How does a nanobody grip a mostly helical surface where positive charges, negative charges and greasy side chains lie side by side? That is the problem at this site on competence protein TfoX from Hyphomicrobiales. Covering the greasy patches also strips water from their polar neighbours, which then need new partners.

Target sequence: MTDTIEDLPNLGPYIAKRLAEIGVRSADGLRAMGAVEAYARLKFQFGRGVTLNALWAMDAALSGIDWRHLTDERKHKLKMLLAARSSSS

Starting nanobody: EVQLAESGGGLVEPGGSLRLSCAASGRTSSIRALGWGRQAPGKQRELVATISRNGSTYYVDSVKGRFTISRDNAKNTVYLQMNSLKPEDTAVYYCNADYISSSLLRIDSWGQGTQVTVSS

In silico complex, binder last:
């Protein structure tokens, strides 16, 4: 049985619904895609309703920590990887 | 889980070159990306270069054209060839691994660091 997105910490119904709309319906699916790619797809499809808080929440969820405990260093790295995705692919 | 061992740091004159190495061990099949970051005194550690499982690379703008990241998949070793070194490249350089633990958690792991000093 596949764990749902809402079984992950930090991820509530709002994010889970949006992930389902881009085809990510399970924790395994989010884990495979990763937070940066998932954020980029959410931002592309939903625009202004998707903020960097979603990136923090998804990365923290996959890391098993509270999103408010993500370090500034980790957030900086995620933003650099997001920028690299846009310019490289 | 995954252990990282850096080597290759040192003192070099401006314009010189160094090659950093980082050997990964443990659950290496779970590694999604390897890379390098650096931290200058009093500054935040910044990502310098990464290489993903499929060979895709990223470089921070300040090192593009001067640094090359590469990977030996058989040895699970990542290299950073640093050419045309400048004093502003002086920092502790850390190997980085992004991997999935046996508990299915994403882990952002950093090595102990190796000092690179570029000084005339």
């Amino acid at each position: 049985m596949t764990d749902t997105i809402e079984d992950l910490p930090n991820l509530g119904p709002y994010i889970a619904k949006r992930l389902a709309e881009i085809g990510v319906r399970s924790a395994d699916g989010l884990r495979a895609m990763g937070a940066v790619e998932a954020y980029a797809r959410l931002k592309f499809q939903f625009g202004r309703g998707v903020t960097l808080n979603a990136l923090w929440a998804m990365d923290a969820a996959l890391s098993g920590i509270d999103w408010r405990h993500l370090t500034d260093e980790r957030k900086h790295k995620l933003k650099m990887l997001l920028a690299a995705r846009s310019s490289s692919s | 889980e995954v252990q990282l061992a850096e080597s290759g740091g040192g003192l070099v004159e401006p314009g010189g070159s160094l090659r950093l190495s980082c050997a990964a061990s443990g659950r290496t099949s779970s590694i999604r990306a390897l890379g390098w970051g650096r931290q200058a005194p009093g500054k935040q550690r910044e990502l310098v270069a990464t290489i993903s499982r499929n060979g895709s690379t990223y470089y921070v703008d300040s090192v593009k054209g001067r640094f090359t990241i590469s990977r030996d998949n058989a040895k699970n070793t990542v290299y950073l060839q640093m050419n045309s070194l400048k004093p502003e490249d002086t920092a502790v350089y850390y190997c980085n691994a992004d991997y999935i633990s046996s508990s299915l958690l994403r882990i952002d792991s950093w090595g102990q660091g190796t000092q690179v000093t570029v000084s005339s």

The structures and binding outcomes described here are all computed, not measured. Residues are numbered sequentially along each chain, without an antibody numbering scheme. Mutations are always in the binder, and each variant is built from and compared with the baseline, the best design so far.

## Variant 1: D108->Q

D108, in CDR3, forms salt bridges with target R74 and K77. True or false: D108->Q makes the nanobody a weaker binder?

Prediction: True, it becomes far weaker. No reliable bound structure emerges. Glutamine can hydrogen bond but is neutral, which suggests that the negative charge matters here.

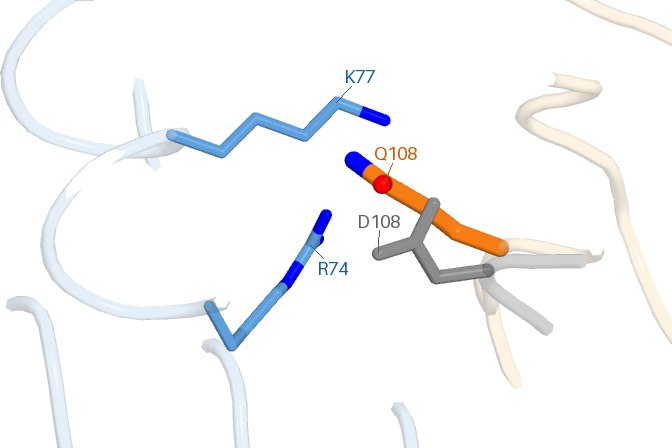
D108->Q beside target R74 and K77, with the old side chain gray, the new one orange and target residues blue. These views use one predicted model apiece and draw its polar contacts as dashes; the discussion ignores those that don't recur across predictions.

## Variant 2: R106->G

R106, in CDR3, forms a salt bridge with target D59, hydrogen bonds to S63, pairs backbones with L62 and lies against L62 and R74. Would ordering R106->G give me a better binder?

Prediction: No, a much worse one. The nanobody cannot be placed with confidence. Glycine removes the side-chain contacts and probably loosens the loop.

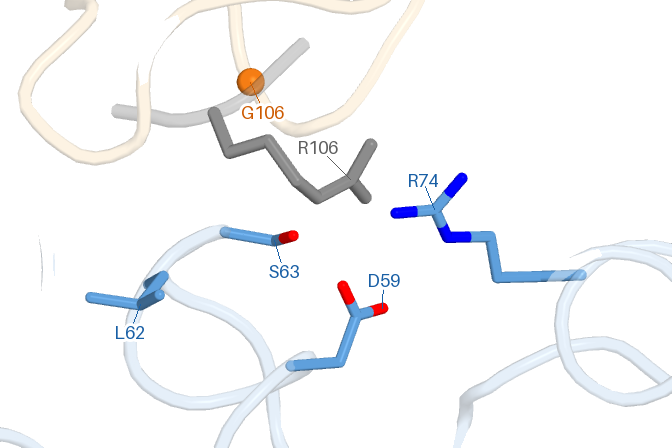
R106->G with target D59, L62, S63 and R74.

## Variant 3: Y58->N + L104->G + L105->G

Y58, in CDR2, rests on target M80 and A84. In CDR3, L104 lies against target R31 and hydrogen bonds to it through its own backbone, while L105 grazes target L62, S63 and G64. What does Y58->N + L104->G + L105->G do to the strength of the complex?

Prediction: It weakens it. N58 hydrogen bonds to the target M80 backbone and still meets A84, but the glycines make little contact. The binder shifts, bringing its T50 onto target L81 and its D98 to target R74 and K77. Lost leucine packing may outweigh these gains, though the mutations are not separated here.

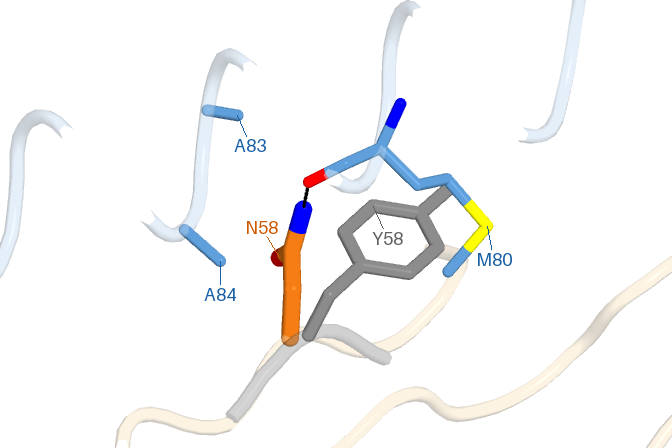
Y58->N with target M80, A83 and A84, the old binder overlaid on the new pose.

## Variant 4: N96->D

N96, in CDR3, hydrogen bonds to target K77. How would you describe the impact of N96->D on binding?

Prediction: Negligible, most likely. D96 forms a salt bridge with K77, and binder E46 reaches target M80. However, binder R32 loses its hydrogen bond to target A32, and binder L47 leaves K77. The gains and losses may cancel.

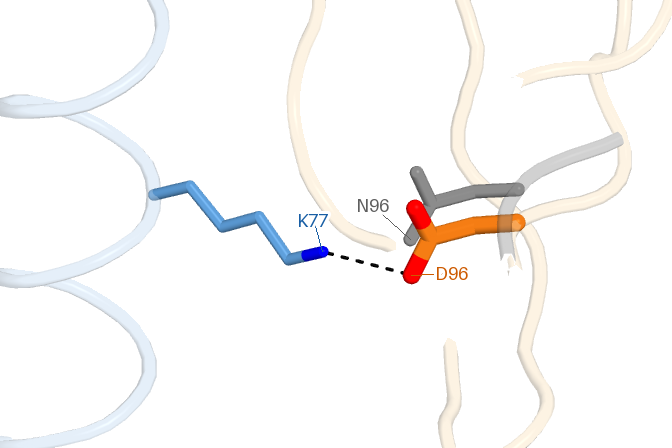
N96->D with target K77.

## Variant 5: L104->Y

L104 meets target R31 with both side chain and backbone. How does the L104->Y variant bind compared with the baseline?

Prediction: It binds much as the baseline does. Tyrosine keeps both contacts, and binder R106 adds a backbone hydrogen bond to target S63. A ring apparently covers the arginine about as well as leucine does.

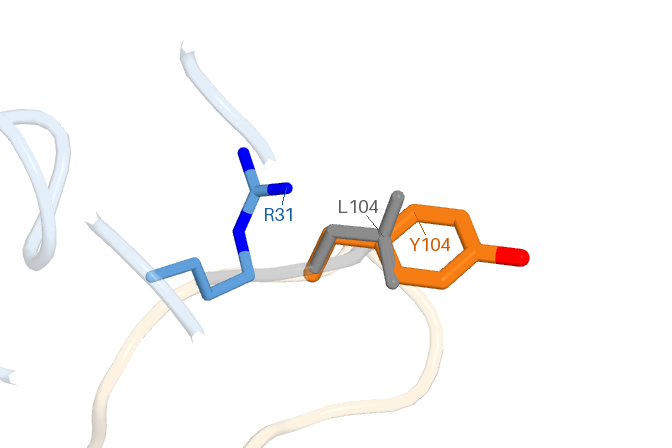
L104->Y with target R31.

## Variant 6: Y58->L

Y58 covers the nonpolar target residues M80 and A84. Does Y58->L leave binding unchanged?

Prediction: Yes, essentially unchanged. Leucine keeps only the A84 contact. Binder L47 also leaves target K77, and binder R106 loses its bonds to target D59 and S63. The aromatic ring seems dispensable.

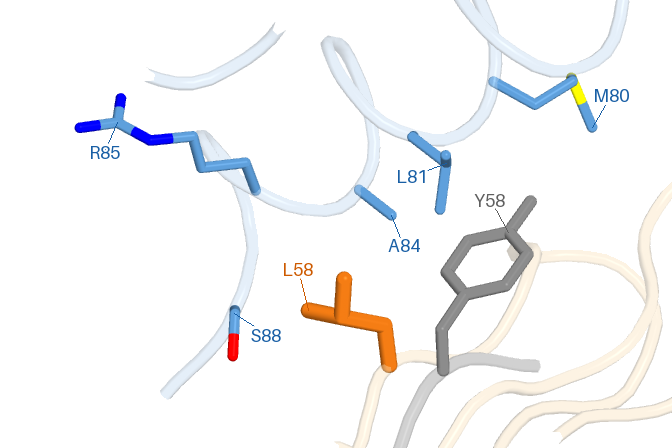
Y58->L with target M80, L81 and A84.

## Variant 7: L104->G

The L104 side chain leans on target R31. True or false: L104->G alone makes the nanobody a weaker binder?

Prediction: True, it becomes weaker. The backbone hydrogen bond to R31 survives but the packing goes, suggesting that the side chain contributes in its own right.

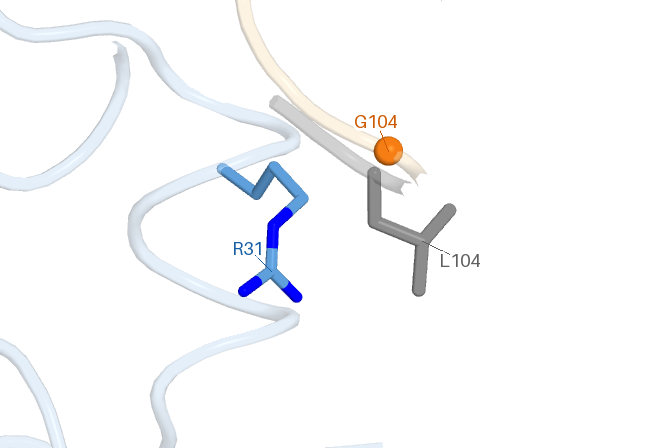
L104->G with target R31.

## Variant 8: D108->L

D108 pairs with the positive charges of target R74 and K77. Would ordering D108->L give me a better binder?

Prediction: No, a far worse one. No dependable complex is found. Leucine, like glutamine, removes the charge, which supports the inference that this position needs an acid.

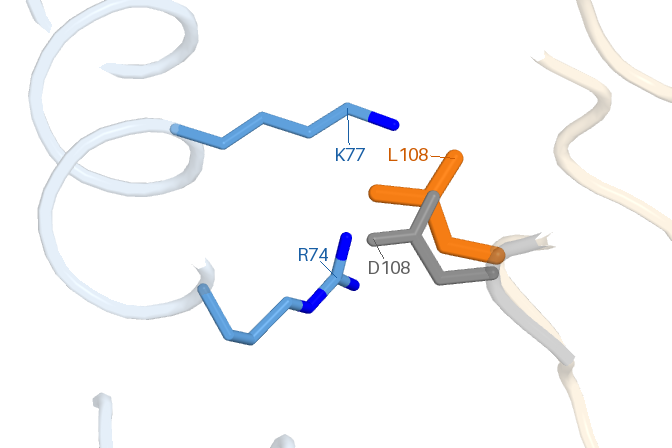
D108->L with target R74 and K77.

## Variant 9: L104->I

L104 sits against target R31. What does L104->I do to the strength of the complex?

Prediction: It weakens it greatly. The binding arrangement becomes uncertain, so contacts cannot explain the drop. Isoleucine branches next to the backbone, unlike leucine, tyrosine or glycine, and may distort the loop.

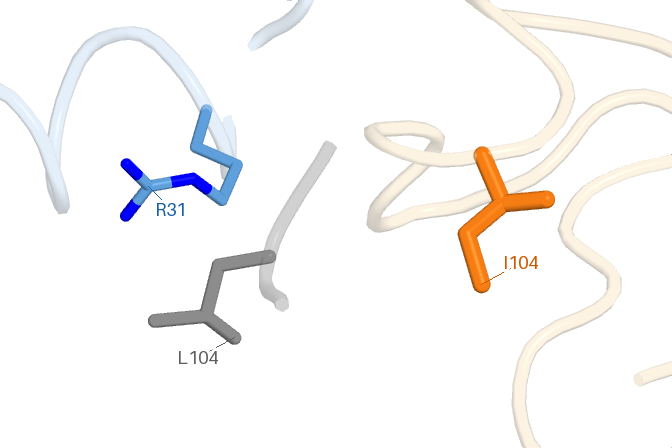
L104->I with target R31.

## Variant 10: Y58->F

Y58 lies on target M80 and A84. How would you describe the impact of Y58->F on binding?

Prediction: Strongly negative, most likely. The nanobody has no well-defined placement. Only a hydroxyl is removed, yet leucine also lacks it and is tolerated, so the contacts leave this result unexplained.

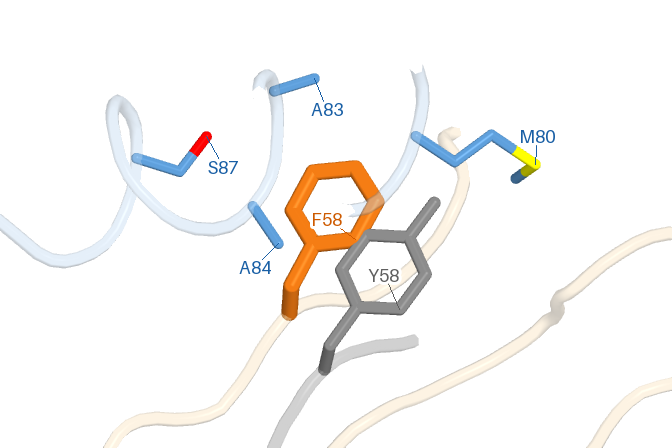
Y58->F with target M80, A83, A84 and S87.

## Variant 11: R32->W + L104->H + D108->P

R32, in CDR1, hydrogen bonds to the target A32 backbone. L104 contacts target R31, and D108 bridges target R74 and K77. How does R32->W + L104->H + D108->P bind compared with the baseline?

Prediction: It binds far more weakly. No trustworthy bound structure results. Losing the D108 charge could be enough, judging by the single mutations there, but the other changes may contribute.

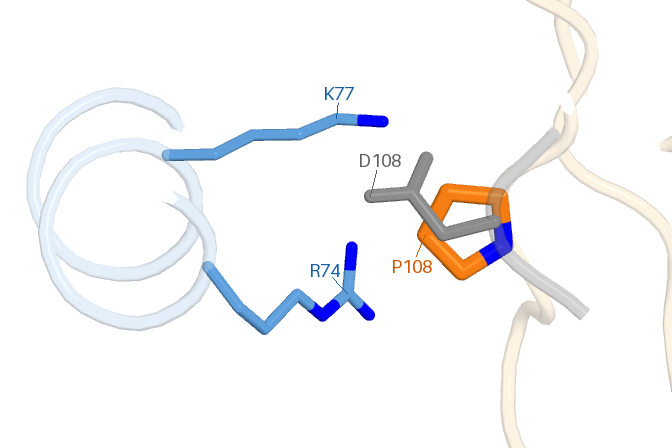
D108->P with target R74 and K77.

## Variant 12: I100->Y

I100, in CDR3, rests against target R31. Does I100->Y leave binding unchanged?

Prediction: No, binding goes up. Tyrosine keeps the packing and adds a hydrogen bond to the R31 backbone, probably helped by its longer reach and polar tip. This variant replaces the starting design as the baseline.

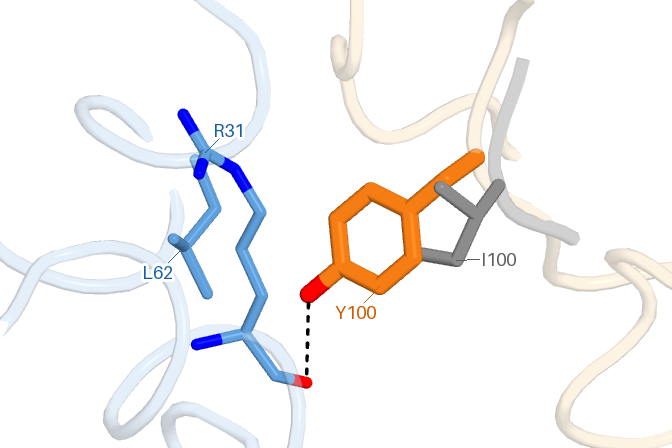
I100->Y with target R31 and L62.

## Variant 13: Y58->E + R106->L + D108->L

Y58 touches target M80 and A84, R106 engages target D59 and L62, and D108 pairs with target R74 and K77. True or false: Y58->E + R106->L + D108->L makes the nanobody a weaker binder?

Prediction: True, it becomes much weaker. The complex cannot be modelled reliably. D108->L was very damaging alone, so this result says little about the other two mutations.

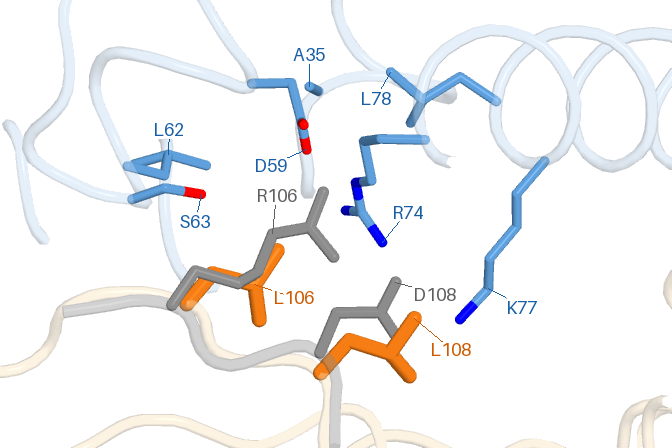
R106->L + D108->L with target D59, L62, S63, R74 and K77.

## Variant 14: R106->Q

R106 has a salt bridge to target D59, holds L62 by packing and backbone pairing, and sits near the positive R74. Would ordering R106->Q give me a better binder?

Prediction: Yes, a better one. Glutamine keeps the L62 contacts, hydrogen bonds to the side chain and backbone of D59, and both touches and hydrogen bonds to S63. It likely relieves repulsion from R74 while supplying polar contacts that glycine cannot. Q106 joins Y100 in the baseline.

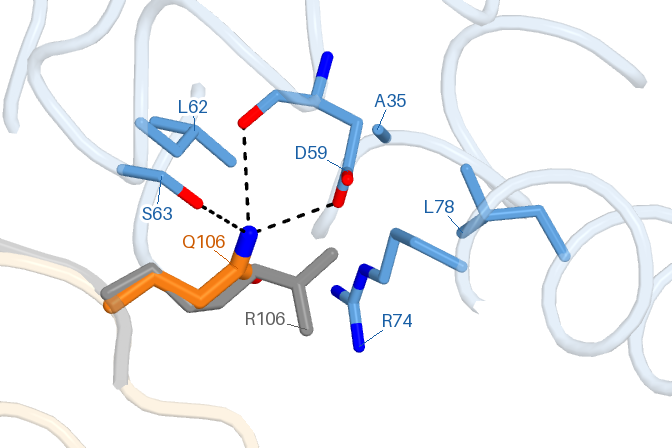
R106->Q with target D59, L62, S63 and R74.

## Variant 15: R32->G

In this baseline, binder R32 only brushes target R31, A32, M33 and G34. What does R32->G do to the strength of the complex?

Prediction: It weakens it severely. No convincing placement remains. Such light contacts do not explain the loss, though glycine may unsettle CDR1.

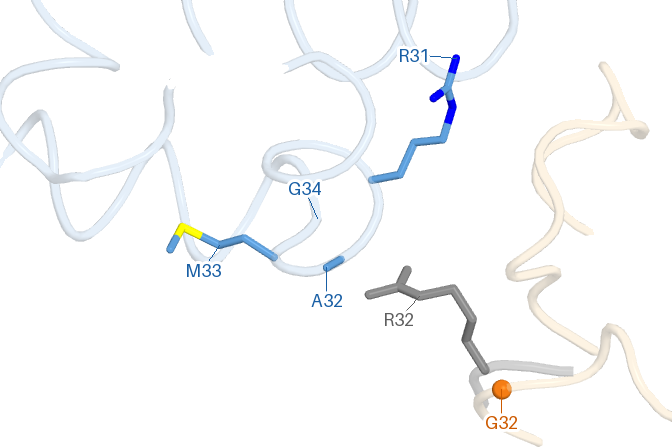
R32->G with target R31, A32, M33 and G34.

## Variant 16: T50->E

T50, in CDR2, makes only glancing contact with target L81. How would you describe the impact of T50->E on binding?

Prediction: Very negative, most likely. Glutamate skims target K77 and L81 without forming a salt bridge. An unpaired charge beside a greasy residue may be the cost.

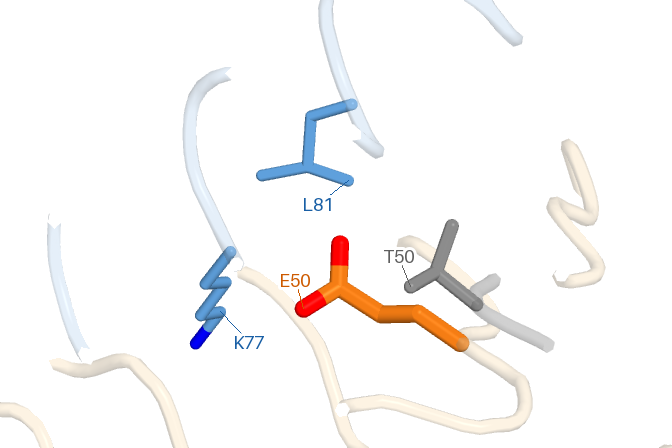
T50->E with target K77 and L81.

## Variant 17: N96->R

N96 accepts a hydrogen bond from target K77. How does the N96->R variant bind compared with the baseline?

Prediction: It binds much more weakly. Its position on the target is unresolved. Where the small asparagine and aspartate both fit, arginine probably brings too much bulk and an unwelcome positive charge.

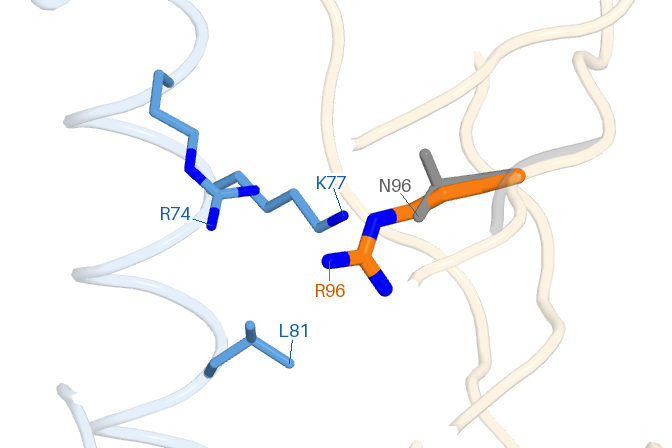
N96->R with target R74, K77 and L81.

## Variant 18: S52->T + S56->G + D98->E

S52 and S56, in CDR2, have no consistent target contact. D98, in CDR3, forms salt bridges with target R74 and K77 in this baseline. Does S52->T + S56->G + D98->E leave binding unchanged?

Prediction: No, binding goes up. E98 keeps both salt bridges, while T52 and G56 still make no lasting contact. The longer acid may reach more comfortably, or CDR2 may settle differently, but no single mutation can be credited. All three enter the baseline.

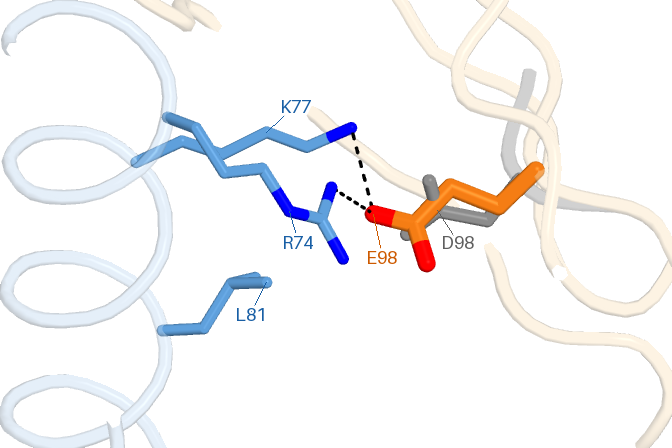
D98->E with target R74, K77 and L81.

## Variant 19: Y58->E

Y58 now rests on target A84 alone. True or false: Y58->E makes the nanobody a weaker binder?

Prediction: False; its binding barely shifts. Glutamate lies along target M80, A83 and A84. Binder E46 and L47 gain contacts with target H76, and binder T50 with M80, while L47 and Q106 lose packing against target L81 and S63, respectively. The exchange appears even, and the baseline stays.

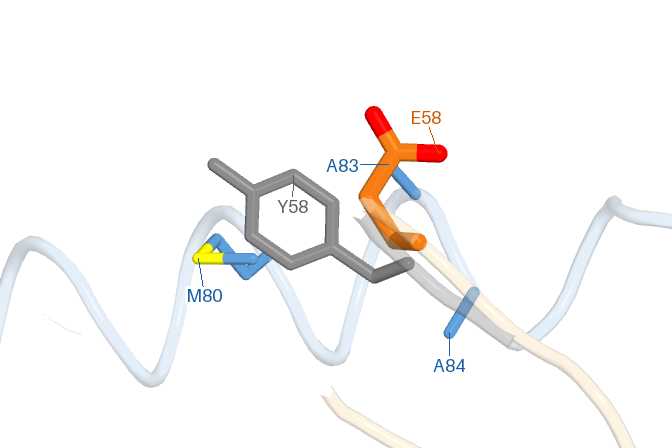
Y58->E with target M80, A83 and A84, the old binder overlaid on the new pose.

## What this target wants

The best design carries S52->T + S56->G + D98->E + I100->Y + R106->Q. It is predicted to bind far better than the starting nanobody, with a confidently modelled interface.

Final sequence: EVQLAESGGGLVEPGGSLRLSCAASGRTSSIRALGWGRQAPGKQRELVATITRNGGTYYVDSVKGRFTISRDNAKNTVYLQMNSLKPEDTAVYYCNAEYYSSSLLQIDSWGQGTQVTVSS

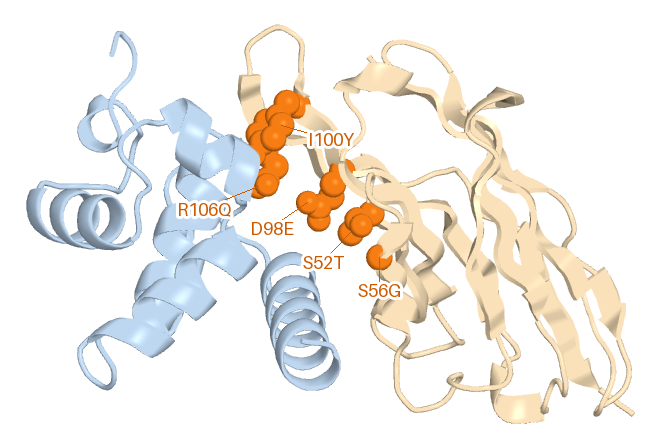
The whole final complex, with the target pale blue, the binder pale orange and side chains that differ from the start as orange spheres.

The predictions favor an interface carried mainly by CDR3. Target R74 and K77 are met by acids at binder positions 98 and 108, with a small polar or acidic residue at 96. At 106, neutral glutamine is favored for bonding to target D59, L62 and S63. Target R31 is best served by tyrosine at binder position 100 and leucine or tyrosine at 104. The framework adds contacts that no mutation tests: binder R45 pairs with target E73, while binder L47 and V60 cover the patch around target M80.

The predictions also favor keeping binder R32 and T50, however light their contacts look. Position 58 accepts tyrosine, leucine or glutamate but, for unclear reasons, not phenylalanine. The other changes they disfavor are removing the charge at 108, arginine at 96, glutamate at 50, isoleucine at 104, and glycine at 32, 104 or 106.